# Side-chain changes in a nanobody directed at LptC

A loop arginine, long and positively charged, stands out on a surface of LptC that also includes β-strands and a helix bearing adjacent phenylalanines. The target comes from the Pasteurellaceae and is part of the lipopolysaccharide export system.

Target sequence: MALSDKIEHYTVNEQTLFTAPLVYLYPTTSNEKEQNPNQNVDFFSTQNWKLSANQARLTKDQILYLEGNVVVQSLTSDSRLQRIETESAVVNLKTQDMTSETQVKIKGKNFSSTGLKLVGNLRQQVATLKEQVKTYYEVSKQ

Starting nanobody (VHH): QVQLVESGGGLVQAGGSLRLSCAASGSVLFISGWGWYRQAPGKQRELVAAINNNDRIKYADSVKGRFTLSRDNAKNTVYLQMNSLKPEDTAVYYCNVGAGLSYWGQGTQVTVSS

Here is the predicted structure of the unmutated complex.
């Protein structure tokens, strides 16, 4: 589901432009179980995501290009991965693969990290920052 | 992109213990969830123990009370402590980062003799 202040569709390249988009991503669990012998997709893929940015461009192949104040926010309060912030990102809405070539800030339950060149997957909740990585762990109990 | 290396397997007598390790290599920032799987000859690969992004852990019924999963997030490493081992625990053990869709290691052999 997507909300936006303005939607423009361009027929020549079949792209849709969104101003101030808000996109909700849900787990994809039903048909993937047919191929999965471990029956555990629901256990791992419980997280809902909210994506926001200043602008987005959606292609016919379901590739979402996000620009300006990109925020990827977990809607599950007790999640280890809570928030990703960057200035530019590409999300494949079918696979939930995400990349960013700019600086990325990641906030988790007990850590934060910064770096460049994110490659990850929101559904499987795996991520790599390839350059200039700094990670800080927080001690929340004392 | 993510390479997983299992270790800690071997030959052990029934009633013995082993501790398996799985480490992610490369420039991986974090891994939210882990699964340990095993496959005996002629059988399908099955989930043994898993931890998800919410730090919830589950075990297969056949290993509850004997196996303990833990992880070290700073080292991107997951462990499986296997106690009171039985011959039916003999299998190749694999780790995975997620629902078992991709990112598999080569596995480590566990052999439990009677």
């Amino acid at each position: 589901m997507a909300l936006s202040d303005k939607i423009e569709h361009y027929t020549v390249n079949e792209q849709t432009l969104f101003t101030a988009p808000l996109v909700y991503l849900y787990p994809t669990t039903s048909n993937e179980k047919e191929q999965n012998p471990n029956q555990n997709v629901d256990f791992f893929s419980t997280q809902n995501w909210k994506l926001s940015a200043n602008q987005a461009r959606l292609t016919k192949d379901q590739i979402l290009y996000l620009e300006g104040n990109v925020v990827v926010q977990s809607l599950t309060s007790d999640s280890r991965l809570q928030r990703i912030e960057t200035e530019s990102a590409v999300v494949n809405l079918k696979t939930q693969d995400m990349t960013s070539e700019t600086q990325v800030k990641i906030k988790g339950k007990n850590f934060s990290s910064t770096g460049l060149k994110l490659v990850g997957n929101l559904r499987q909740q795996v991520a790599t920052l390839k350059e200039q990585v700094k990670t800080y762990y927080e001690v929340s109990k004392q | 992109q993510v390479q997983l290396v299992e270790s800690g397997g071997g030959l052990v007598q029934a009633g013995g213990s082993l501790r398996l390790s799985c480490a992610a290599s490369g420039s991986v920032l974090f891994i939210s969830g882990w699964g340990w799987y095993r496959q005996a000859p002629g059988k399908q690969r099955e989930l043994v123990a898993a931890i998800n992004n919410n730090d919830r852990i589950k075990y297969a019924d056949s290993v509850k009370g004997r196996f303990t999963l833990s992880r070290d997030n700073a080292k991107n490493t997951v462990y499986l402590q296997m106690n009171s081992l039985k011959p039916e625990d003999t299998a190749v053990y694999y780790c995975n980062v997620g629902a078992g869709l991709s990112y598999w290691g080569q596995g480590t052999q566990v052999t439990v003799s009677s």

Every structure and binding outcome here is computed, and none comes from measurement. Numbering runs sequentially along each chain and follows no antibody scheme. The starting nanobody, which has no reliably predicted binding mode, is the first running best.

## Isoleucine in place of Leu29

With isoleucine in place of Leu29, the nanobody is predicted to associate more readily than the running best. A defined complex appears, in which this CDR1 residue rests against target Ile106, Ala127, Thr128 and Leu129 and pairs its backbone with that of Ala127. Both side chains are hydrophobic, so the difference probably lies in shape: β-branched isoleucine favors the extended conformation needed for strand pairing. The change is kept.

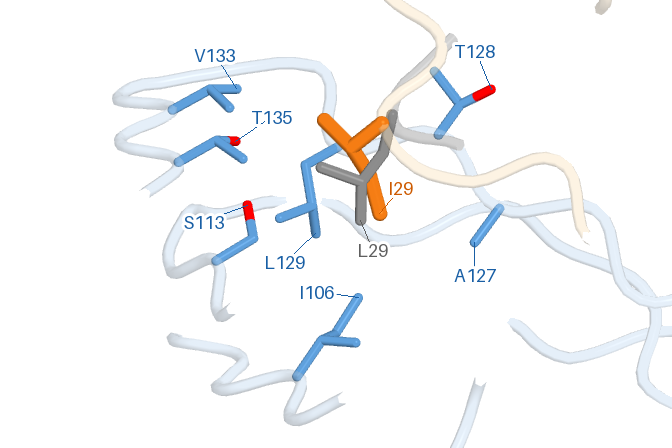
Isoleucine (orange) in place of Leu29 (gray), with target Ile106, Ala127, Thr128 and Leu129 (blue). The close-ups each come from a single predicted structure, whose polar contacts are dashed; the text goes by what most predictions agree on, which may be fewer bonds.

## Lysine in place of Leu101

Checked in silico, lysine in place of Leu101 looks like a downgrade. The CDR3 leucine lies against target Asn36 and Gln39, whereas the variant cannot be placed with confidence. Leucine may cover these neutral side chains without the cost of partly burying a charge, and it stays.

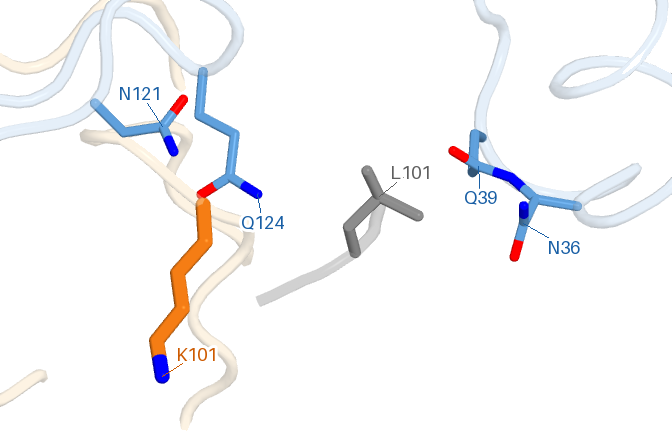
Lysine in place of Leu101, overlaid on the earlier pose, with target Asn36 and Gln39.

## Glycine in place of Ser32

Predicted affinity turns out higher with glycine in place of Ser32. This CDR1 position keeps its backbone hydrogen bond with target Gln125 but gives up serine's additional bonding and packing there. Binder Val97 also loses its packing against target Val126. These losses do not explain the gain, although glycine may let the loop adopt a more comfortable conformation. Gly32 is carried forward.

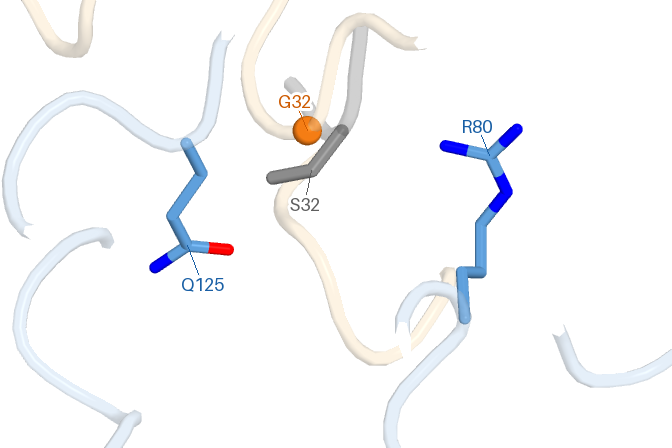
Glycine in place of Ser32, with target Arg80 and Gln125.

## Histidine in place of Asn52 and glycine in place of Ala99

On this prediction, histidine in place of Asn52 together with glycine in place of Ala99 would make binding stronger. In CDR2, asparagine touches target Phe43 and bonds to its backbone; the larger histidine ring meets both Phe43 and Phe44 and hydrogen-bonds to Thr46. In CDR3, position 99 trades contact with target Phe44 for a backbone bond to Gln39.

Elsewhere, binder Gly32 and Tyr37 gain bonds to target Arg80 and Gln39, respectively, while binder residues 53 to 55 lose some contacts. Neither change can be credited alone, and both are kept.

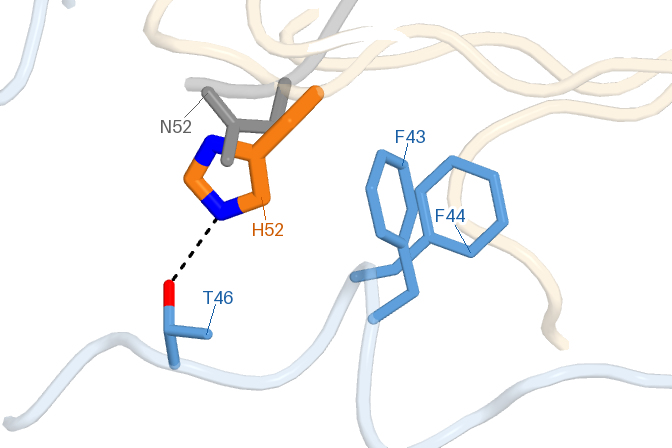
Histidine in place of Asn52, with target Phe43, Phe44 and Thr46.

## Arginine in place of Ile29

With arginine in place of Ile29, affinity is estimated to be far lower than that of the running best. Isoleucine sits against the nonpolar target residues Ile106, Ala127 and Leu129, but arginine yields no dependable complex. A long, charged side chain is presumably ill suited to that patch. Ile29 remains.

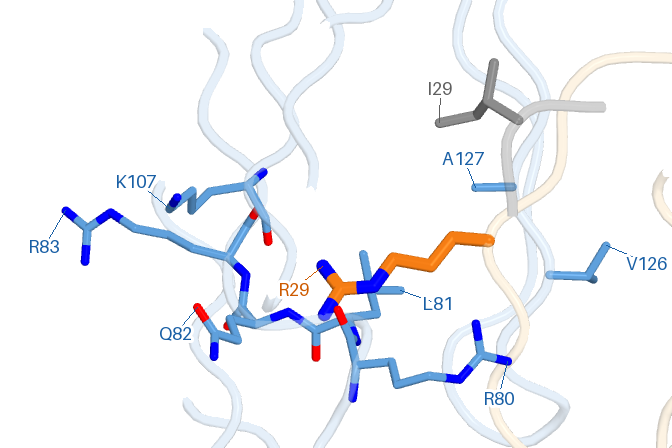
Arginine in place of Ile29, overlaid on the earlier pose, with target Arg80, Leu81, Val126 and Ala127.

## Isoleucine in place of Val97

The variant with isoleucine in place of Val97 is modelled as associating less readily than the running best. In CDR3, valine contacts target Val126 and makes a backbone bond to Gln124. Isoleucine lacks that bond and only grazes Val126, and binder Gly99 loses its bond to target Gln39. The extra carbon seems to displace the loop, so valine is retained.

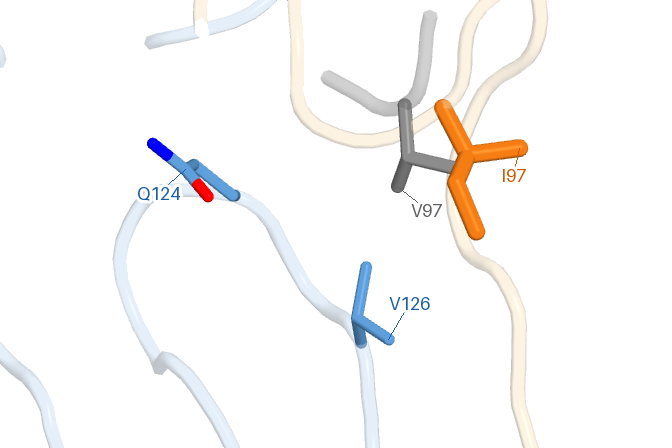
Isoleucine in place of Val97, with target Gln124 and Val126.

## Glutamine in place of Asn53 and methionine in place of Ile57

In silico, glutamine in place of Asn53 with methionine in place of Ile57 looks like an upgrade. Both lie in CDR2. Asparagine hydrogen-bonds to target Ser79, Arg80 and Gln125. The longer glutamine gives up the Ser79 and Gln125 bonds but reaches target Asp78, including its backbone, while still bonding to Arg80 and leaning on Gln125.

Position 57 only brushes target Phe43 with either side chain. The contacts thus point toward glutamine, but no variant separates the changes. Both are carried forward.

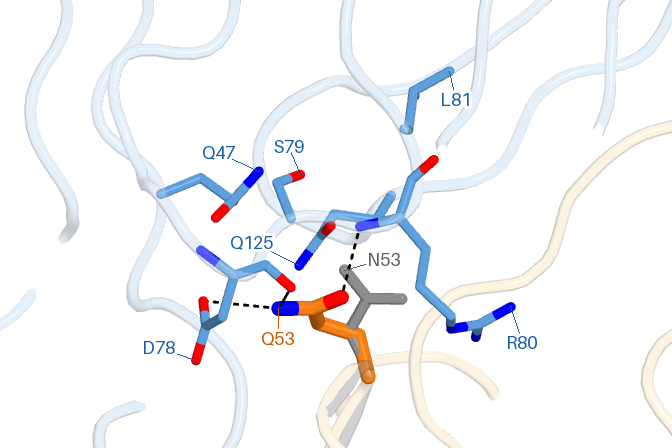
Glutamine in place of Asn53, with target Asp78, Ser79, Arg80 and Gln125.

## Serine in place of Gly32

Computed affinity turns out far lower with serine in place of Gly32. Serine adds contacts with target Gln125, but the backbone bond to target Arg80 disappears. Binder Gln53 gains a bond to target Gln125 while losing its packing there and part of its bonding to Asp78 and Arg80. Serine fares worse than glycine in both backgrounds, suggesting that even a small side chain here disturbs the fit. Gly32 stays.

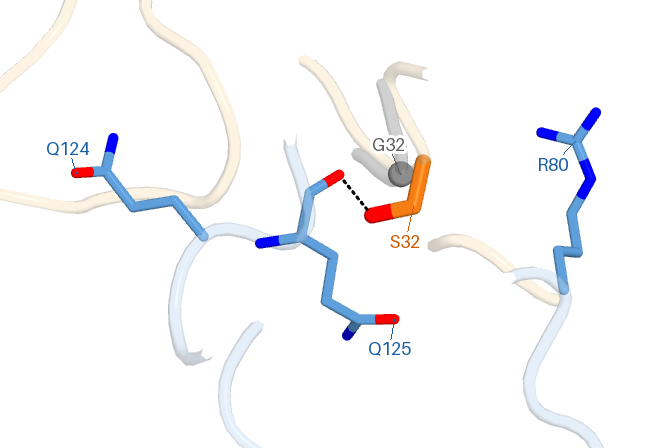
Serine in place of Gly32, with target Arg80, Gln124 and Gln125.

## Leucine in place of Phe30

Leucine in place of Phe30 is expected to make binding weaker. Either CDR1 residue contacts target Arg80, Leu81, Phe111 and Gln125 and pairs with the Ala127 backbone. The neighbors shift, however: binder Ile29 exchanges target Ile106 for Phe111, and binder Gly32 loses its bond to Arg80. The broad aromatic ring probably fills this space better, and it is retained.

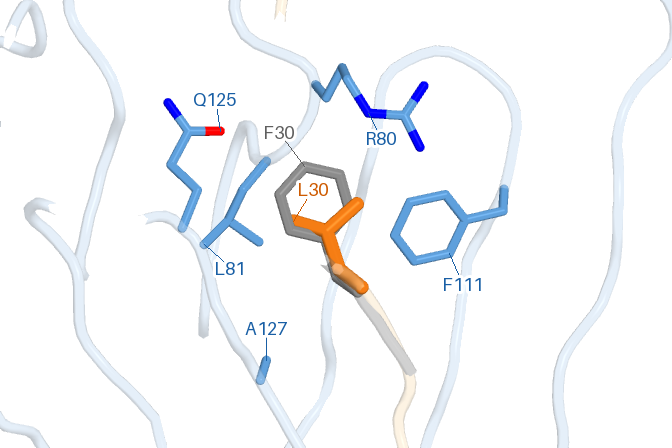
Leucine in place of Phe30, with target Arg80, Leu81, Phe111 and Gln125.

## Histidine in place of Phe30 and leucine in place of Ser102

With histidine in place of Phe30 and leucine in place of Ser102, estimated affinity is far below that of the running best. No credible binding mode remains. Ser102, in CDR3, has no consistent target contact to lose, so the likelier cause is a polar ring beside target Leu81 and Phe111, although the changes are not tested apart. Neither is kept.

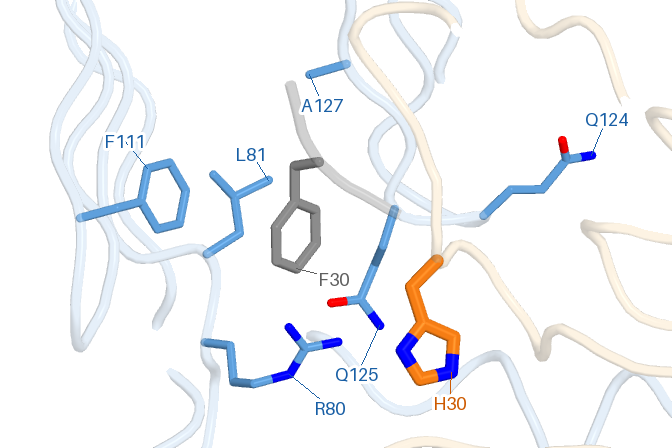
Histidine in place of Phe30, overlaid on the earlier pose, with target Arg80, Leu81 and Phe111.

## Proline in place of Gly98

With proline in place of Gly98, the nanobody is predicted to associate less readily. Glycine skims target Phe44 and Gln124, whereas proline presses against Phe44. Binder Tyr37 and Gly100, however, lose their bonds to target Gln39, with the tyrosine switching to target Asn40. Proline's restricted backbone may reshape CDR3 at a cost that outweighs the added packing. Gly98 remains.

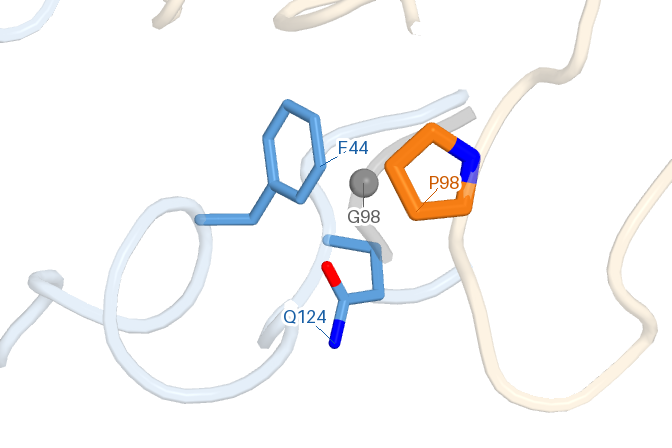
Proline in place of Gly98, with target Phe44 and Gln124.

## Phenylalanine in place of Trp34 and tryptophan in place of Ala50

Checked computationally, phenylalanine in place of Trp34 with tryptophan in place of Ala50 looks like a large downgrade. Position 34, in CDR1, loses a glancing contact with target Phe44. In CDR2, alanine meets both target Phe43 and Phe44, but tryptophan meets only Phe44. Bonds from binder Gly32 to target Arg80 and from binder Tyr37 to target Gln39 also vanish. Crowding at position 50 is plausible, though either change could be responsible. Both are dropped.

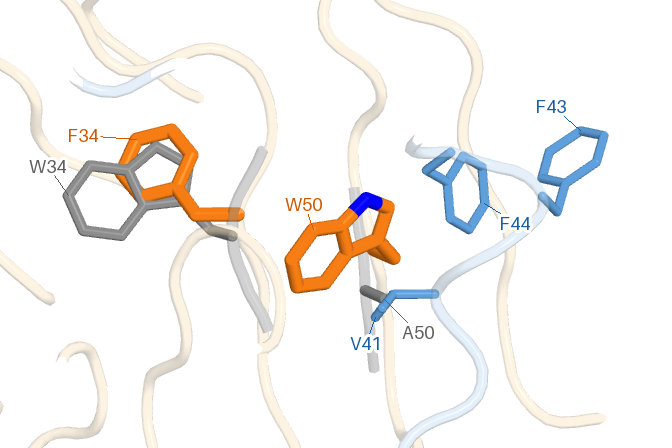
Tryptophan in place of Ala50 and phenylalanine in place of Trp34, with target Val41, Phe43 and Phe44.

## Glycine in place of Ser27

Predicted affinity is essentially unchanged with glycine in place of Ser27. Both CDR1 residues make a backbone-to-backbone hydrogen bond with target Leu129, which needs no side chain and probably accounts for the tolerance. The running best keeps serine.

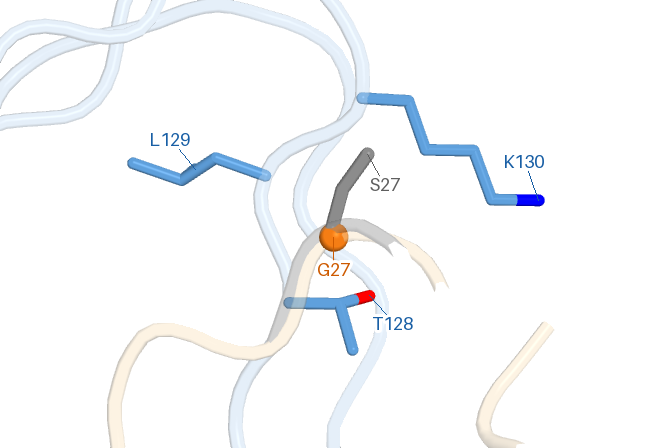
Glycine in place of Ser27, with target Thr128, Leu129 and Lys130.

## Glutamate in place of Arg56

On this prediction, glutamate in place of Arg56 would make little difference to binding. The CDR2 arginine lightly touches target Phe43 and Thr46, while glutamate lies more fully against Phe43. Indifference to charge reversal suggests a peripheral position. Arg56 stays.

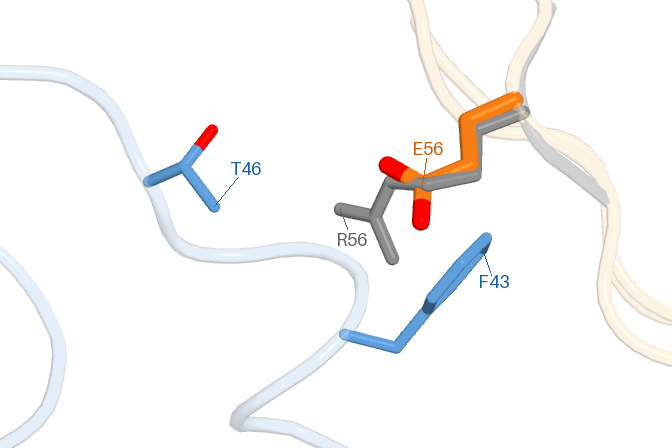
Glutamate in place of Arg56, with target Phe43 and Thr46.

## Histidine in place of Ile29 and leucine in place of His52

The variant with histidine in place of Ile29 and leucine in place of His52 has an estimated affinity far lower than that of the running best. Its position on the target becomes uncertain. Histidine brings polarity to where isoleucine meets target Ile106, Ala127 and Leu129, and leucine cannot reproduce the His52 hydrogen bond to target Thr46. Either could contribute, and neither is adopted.

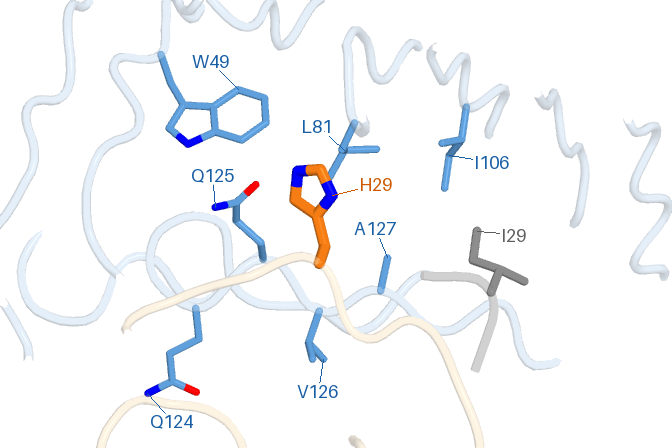
Histidine in place of Ile29, overlaid on the earlier pose, with target Leu81, Ile106 and Ala127.

## The resulting design

The overall best carries Ile29, Gly32, His52, Gln53, Met57 and Gly99. It is predicted to bind far better than the starting nanobody, through a confidently modelled interface.

Final sequence: QVQLVESGGGLVQAGGSLRLSCAASGSVIFIGGWGWYRQAPGKQRELVAAIHQNDRMKYADSVKGRFTLSRDNAKNTVYLQMNSLKPEDTAVYYCNVGGGLSYWGQGTQVTVSS

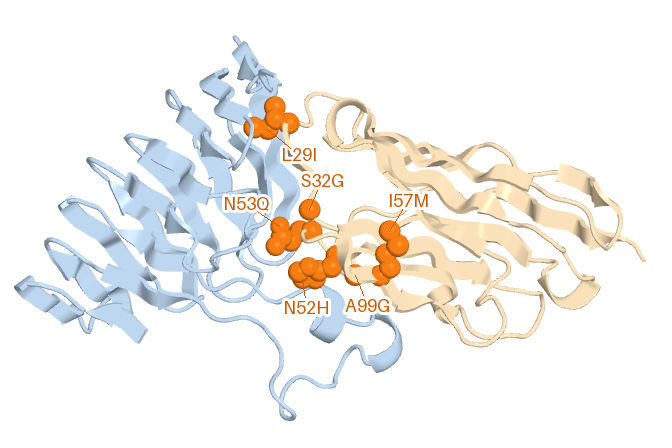
The final complex, with the target in pale blue, the nanobody in pale orange and side chains that differ from the start as orange spheres.

## What LptC wants from a binder

The predictions favor a CDR1 whose backbone pairs with target Gln125, Ala127 and Leu129. Along it they prefer β-branched, hydrophobic isoleucine at position 29, a nonpolar aromatic ring at 30 against target Leu81 and Phe111, and glycine at 32 beside target Arg80.

In CDR2, the favored design sets small Ala50 and hydrogen-bonding His52 against target Phe43 and Phe44, and extends the Gln53 amide toward target Asp78, although these preferences rest on paired changes. In CDR3, it places compact Val97 on target Val126, keeps flexible Gly98, and addresses target Gln39 with the Gly99 and Gly100 backbones and nonpolar Leu101.

Binder positions 27 and 56 tolerate the changes tried. The predictions disfavor charge at 29 or 101, serine at 32, leucine at 30, extra bulk at 97 and proline at 98. With less certainty, they also argue against histidine at 29 or 30 and a large ring at 50.